# Fitting an antibody to Immunity protein 40

The starting design is an antibody Fv set against an Immunity protein 40 domain-containing protein from Deminuibacter soli. Its heavy chain lies across the target's strands and reaches a short helix, while its light chain meets a neighboring loop and strand. Every structure and binding outcome here comes from computation rather than experiment.

Target: MQLMNFYAARIPILGGDIYECTNNVMSSNYDNWYCDKLPGEATDEFLNRSIMKSKNYIEAYQNKDPDKIFFVLVPAI

Starting design: VH: QVQLQQSGPELVRPGASVKISCKASGYISTGLFINWVKQRPGQGLEWIGWILTYNGQTKYNEKFKGKATLTVDKSSSTAFMQLSSLTSEDSAVYFCATLGFNALLYWGQGTTVTVSS VL: DIVMTQAAFSNPVTLGTSASISCRSSKSSNSSKSSKTLYWYLQRPGQSPQLLIYRLSRRFSGVPDRFSGSGSGTDFALRISRVEAEDVGVYYCGQDLDMSPTFGTGTKLELK

H: and L: mark the antibody's heavy and light chains, numbered sequentially along each; unprefixed residues belong to the target. Centrally, H:Phe101 rests on Leu14, Gly15, Gly16, Tyr34 and Val74. Each design is built on and compared with the best so far, called the template.

## H:S29N

H:Ser29, in CDR-H1, only grazes Gln2 and Phe6. Asparagine leaves predicted binding essentially unchanged. It packs against Gln2 and hydrogen-bonds to the Leu73 backbone, but that brings no clear gain, so the template stays.

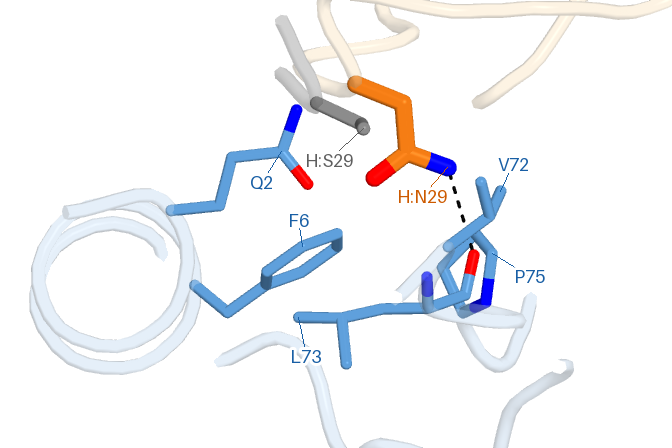
H:S29N near Gln2, Phe6 and Leu73, with the old side chain gray, the new one orange and target residues blue. Each close-up shows one of several predicted models, with close polar atoms joined by dashes; the discussion ignores those that don't recur across predictions.

## H:I28P

H:Ile28 leans on Asn5 and Phe6 in the target's helix. Proline is predicted to boost binding, and this becomes the template. It keeps those contacts, reaches Ile11 and adds a backbone hydrogen bond to Asn5. Its ring may hold CDR-H1 in a shape that suits the helix.

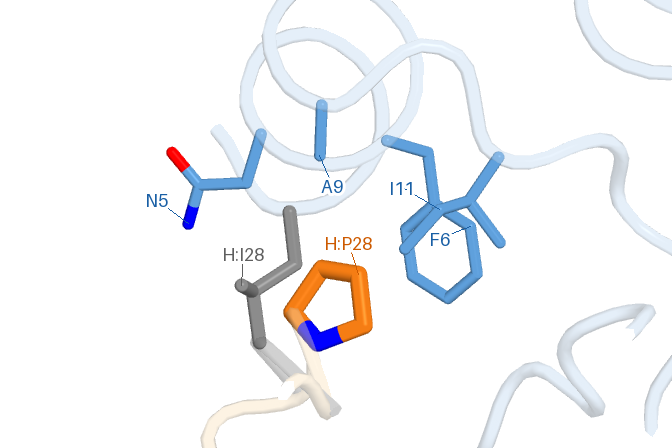
H:I28P beside Asn5, Phe6 and Ile11.

## H:G31Y + L:L97I

H:Gly31 skims Val72, and L:Leu97 skims Tyr30. The pair is computed to be neutral and is set aside. H:Tyr31 packs against Gln2 and Phe70, while L:Ile97 remains marginal. There seems to be room for a ring at H:31, without an evident reward.

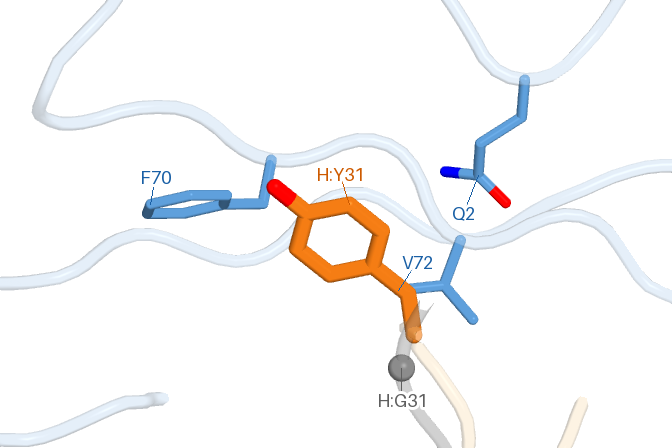
H:G31Y with Gln2, Phe70 and Val72.

## H:Q57N

In the template, H:Gln57 of CDR-H2 brushes Asn24 and Met26. Shortening it to asparagine makes little predicted difference, and the template stands. The new amide only skims those residues and Cys21, probably too lightly to matter.

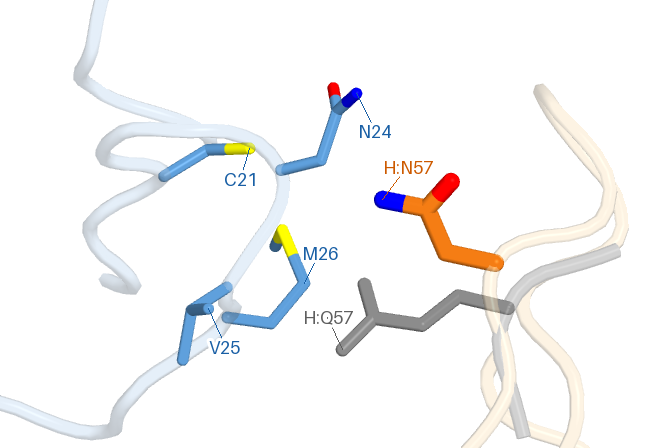
H:Q57N near Cys21, Asn24 and Met26.

## L:M99L

L:Met99, in CDR-L3, rests on Tyr19 and Ser27. With leucine, predicted binding holds steady and the template is retained. Leucine also reaches Met26, but the two hydrophobic side chains appear to serve about equally well.

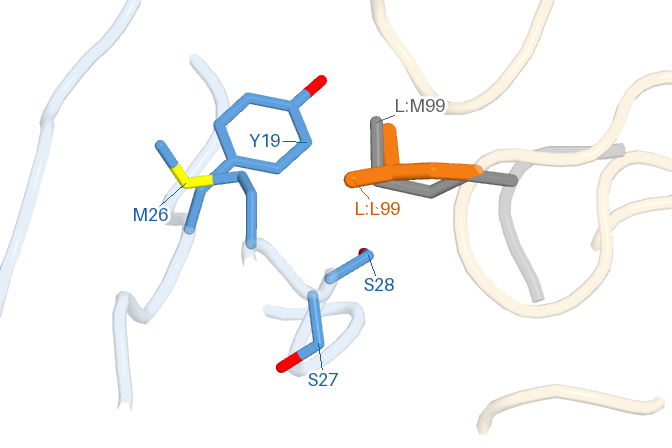
L:M99L against Tyr19, Met26 and Ser27.

## H:F33L + H:L105I + L:R58E + L:L97M

H:Phe33 covers Tyr19 and Met26, H:Leu105 meets Val74, and L:Leu97 grazes Tyr30. L:Arg58 lies against Tyr34 and forms a salt bridge with Asp36.

The set is computed to be unfavorable and is dropped. H:Leu33 loses Met26, H:Ile105 and L:Met97 behave like their predecessors, and L:Glu58 has no lasting contact. Putting a negative charge near Asp36 is a plausible cause, though no design isolates it.

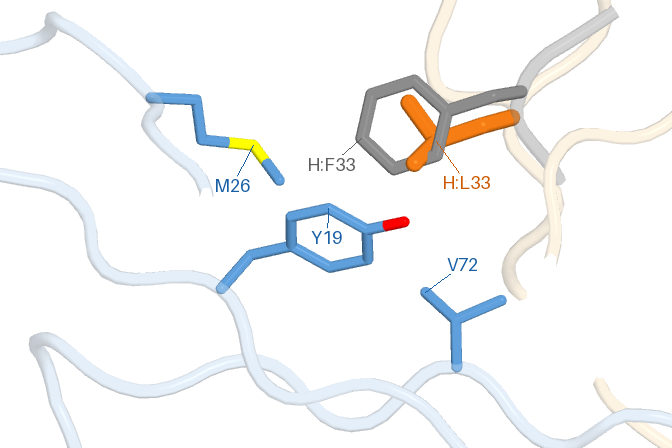
H:F33L with Tyr19, Met26 and Val72.

## H:S29W + H:T30Q + H:F33R + H:G100N

H:Ser29 brushes Gln2, Phe6 and Leu73, while H:Thr30 packs against Gln2. H:Phe33 covers Tyr19 and Met26, and H:Gly100 skims Asp17 and Val74.

Predicted binding comes out about level, leaving the template in place. H:Asn100 hydrogen-bonds to Asp17 and meets Val74, but the other new residues make only glancing contact, and hydrogen bonds to Asn5 and Ser28 disappear. Gains and losses may cancel.

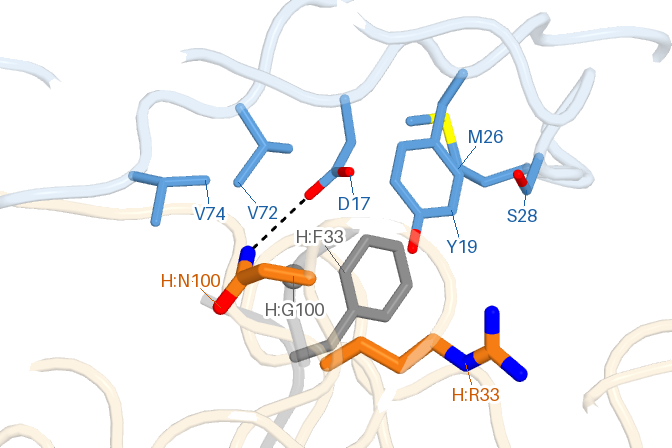
H:F33R and H:G100N among Asp17, Tyr19, Met26 and Val74.

## H:S29N + H:G31N + H:Q57N + L:M99L

H:Ser29 lightly touches Gln2, Phe6 and Leu73, as H:Gly31 does Val72 and H:Gln57 does Asn24 and Met26. L:Met99 sits on Tyr19 and Ser27.

Together the changes are computed to be favorable, and all enter the template. H:Asn29 packs against Phe6 and hydrogen-bonds to the Leu73 backbone, L:Leu99 adds Met26, and H:Asn31 and H:Asn57 touch only lightly. Elsewhere, L:Lys33 gains a salt bridge with Asp31. Three of these changes were neutral alone, so the benefit could come from H:G31N or from the combination.

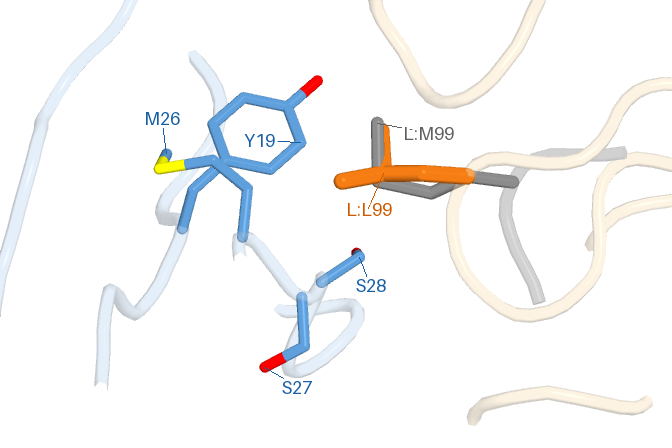
L:M99L beside Tyr19, Met26, Ser27 and Ser28.

## H:P28K + H:L52I + H:L105E + L:R58T

H:Pro28 nestles against Asn5, Phe6 and Ile11, H:Leu52 meets Met26, and H:Leu105 meets Val74. L:Arg58 engages Tyr34 and Asp36.

This design is predicted to diminish binding sharply and is discarded. The model cannot place the antibody reliably, so there are no new contacts to read. Adding charges at hydrophobic sites while removing a salt bridge could explain the result, but no single change can be blamed.

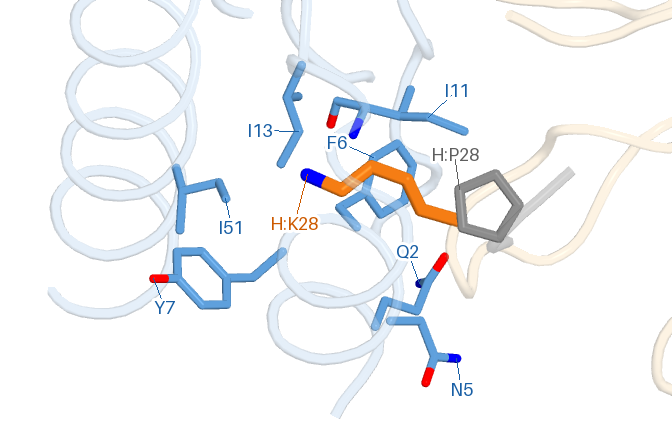
H:P28K laid onto the template's pose near Asn5, Phe6 and Ile11.

## H:L52F + L:S61D

H:Leu52 packs against Met26, whereas L:Ser61 has no consistent target contact. A boost in binding is predicted, and both changes carry forward. H:Phe52 spans Met26, Phe70 and Val72, and H:Asn57 now hydrogen-bonds to the Asn24 backbone. The larger ring probably covers this hydrophobic patch better. L:Asp61 makes no steady contact, though an indirect contribution remains possible.

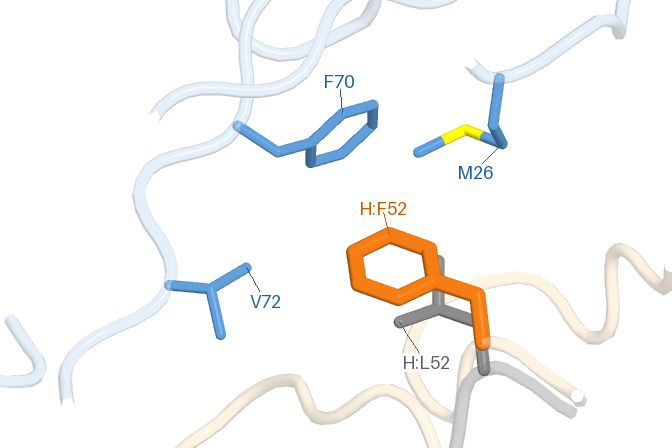
H:L52F with Met26, Phe70 and Val72.

## L:D96Y

L:Asp96 sits at the edge of Tyr30, hardly touching it. Tyrosine is computed to be neither favorable nor unfavorable and is not kept. It packs against Ser28 and Tyr30; the contacts do not explain why this earns nothing.

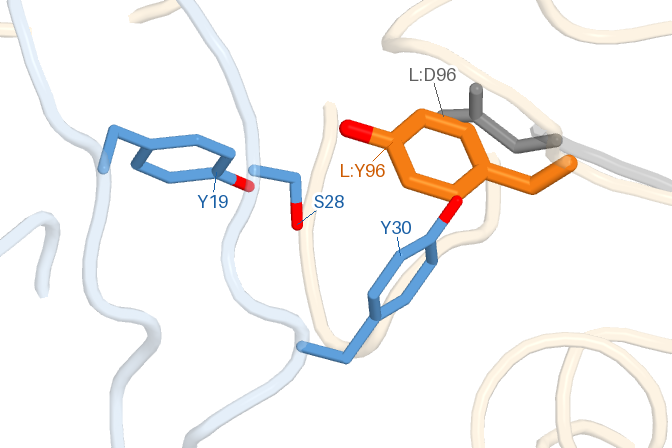
L:D96Y near Tyr19, Ser28 and Tyr30.

## H:N29L + H:F101N

H:Asn29 meets Phe6 and hydrogen-bonds to the Leu73 backbone. H:Phe101, in CDR-H3, covers Leu14, Gly15, Tyr34 and Val74, with its backbone bonded to Asp17.

The pair is computed to be strongly unfavorable, so the template stays. H:Leu29 keeps only Phe6, and H:Asn101 keeps only the backbone bond. Since H:29 has tolerated other residues, a small polar side chain on the hydrophobic surface at H:101 is the likelier problem.

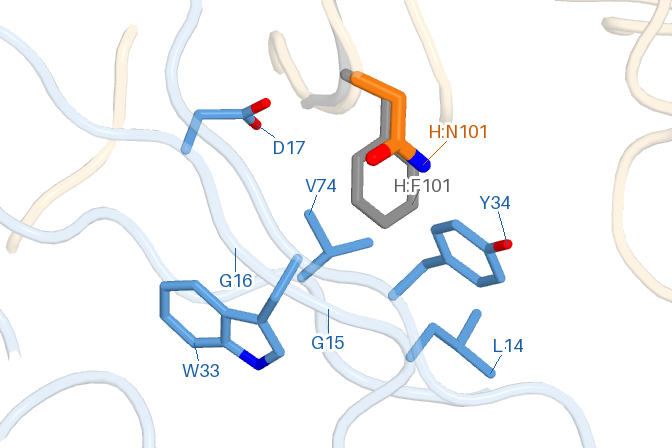
H:F101N among Leu14, Gly15, Asp17, Tyr34 and Val74.

## H:T30S

H:Thr30 packs against Gln2 and hydrogen-bonds to it through both backbone and side chain. Serine has no appreciable effect on predicted binding, and threonine remains. All those interactions survive, suggesting that the methyl group is dispensable.

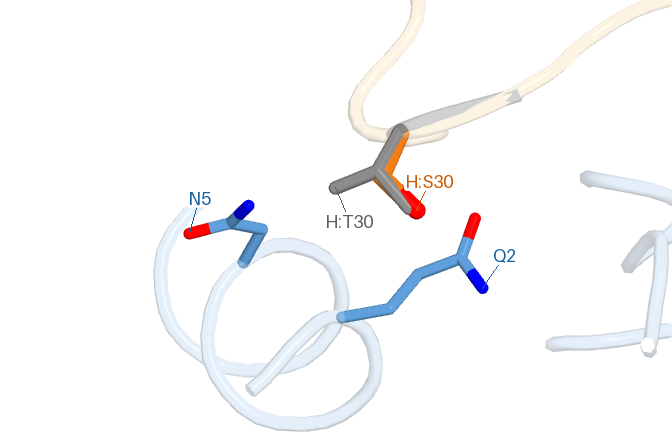
H:T30S beside Gln2 and Asn5.

## H:L99Y + L:K33L + L:R58W + L:L99Y

H:Leu99 rests on Tyr19, and L:Lys33 on Tyr30. L:Arg58 holds Tyr34 and Asp36, while L:Leu99 covers Tyr19, Met26 and Ser27.

These changes are predicted to diminish binding and are left behind. H:Tyr99 merely grazes Tyr19, L:Leu33 keeps Tyr30, and L:Tyr99 trades Met26 for Ser28. L:Trp58 retains Tyr34 but cannot form the salt bridge. That loss, or poorer packing around Tyr19, may be responsible.

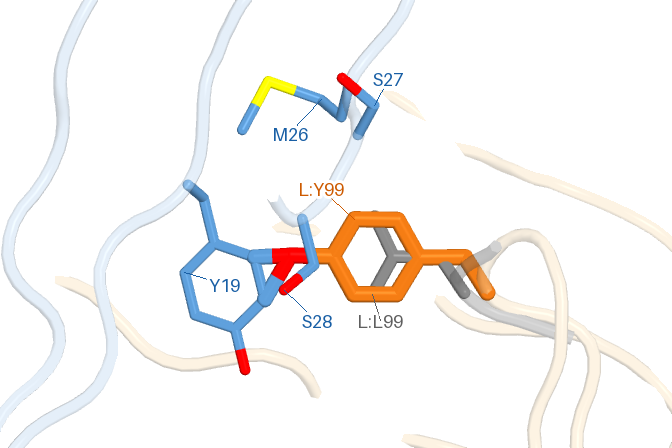
L:L99Y with Tyr19, Met26, Ser27 and Ser28.

## H:N57V + H:F101L

H:Asn57 touches Met26 and hydrogen-bonds to the Asn24 backbone. H:Phe101 covers Leu14, Gly15, Tyr34 and Val74.

Predicted binding is about the same, and the template is unchanged. H:Val57 packs against Asn24 and Met26. H:Leu101 keeps just Val74 and the backbone bond to Asp17. Set beside the asparagine result, this suggests that hydrophobic character matters more at H:101 than an aromatic ring does.

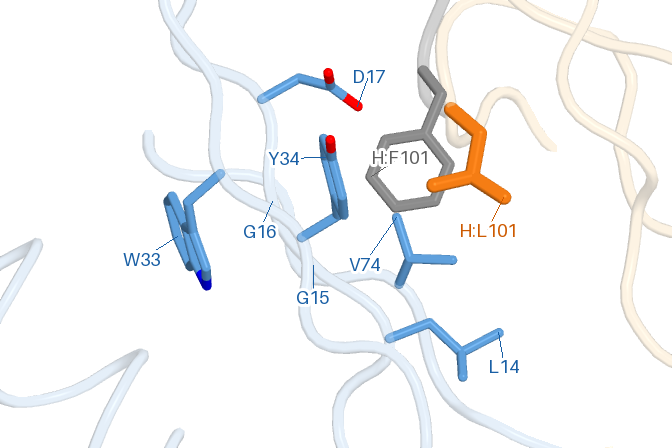
H:F101L near Leu14, Asp17, Tyr34 and Val74.

## What this target wants

The best design carries H:I28P + H:S29N + H:G31N + H:L52F + H:Q57N + L:S61D + L:M99L. It has a confidently modelled interface and is predicted to bind far better than the start.

Final design: VH: QVQLQQSGPELVRPGASVKISCKASGYPNTNLFINWVKQRPGQGLEWIGWIFTYNGNTKYNEKFKGKATLTVDKSSSTAFMQLSSLTSEDSAVYFCATLGFNALLYWGQGTTVTVSS VL: DIVMTQAAFSNPVTLGTSASISCRSSKSSNSSKSSKTLYWYLQRPGQSPQLLIYRLSRRFDGVPDRFSGSGSGTDFALRISRVEAEDVGVYYCGQDLDLSPTFGTGTKLELK

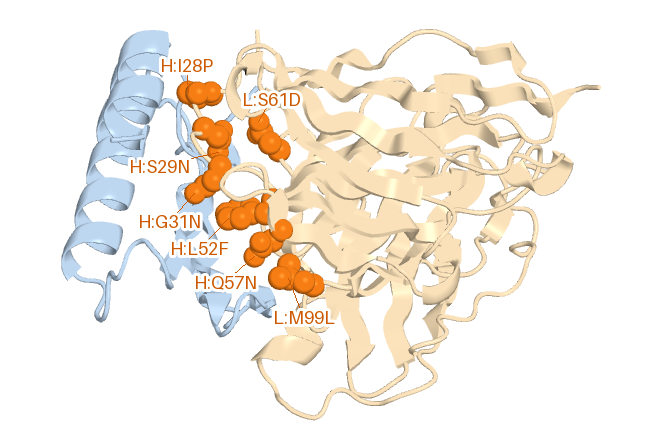
The final complex, with the target pale blue, the binder pale orange and side chains that differ from the start as orange spheres.

The predictions favor proline at H:28 against Asn5, Phe6 and Ile11, the only change to help by itself. Small polar residues suit the positions after it: in the final model, H:Asn29 and H:Asn31 hydrogen-bond to the backbones of Leu73 and Phe71, and H:Thr30 to Gln2.

Across the strands, the models favor hydrophobic side chains: phenylalanine at H:52 over Met26, Phe70 and Val72, phenylalanine or leucine at H:101 by Val74, and leucine at H:99 and leucine or methionine at L:99 around Tyr19. Arginine at L:58 looks worth keeping opposite Asp36, since every design replacing it fares worse, though always alongside other changes.

On the same shared evidence, the predictions argue against a small polar residue at H:101 and charges at H:28 or H:105. Extra bulk at H:31 or L:96 adds contact without a computed benefit.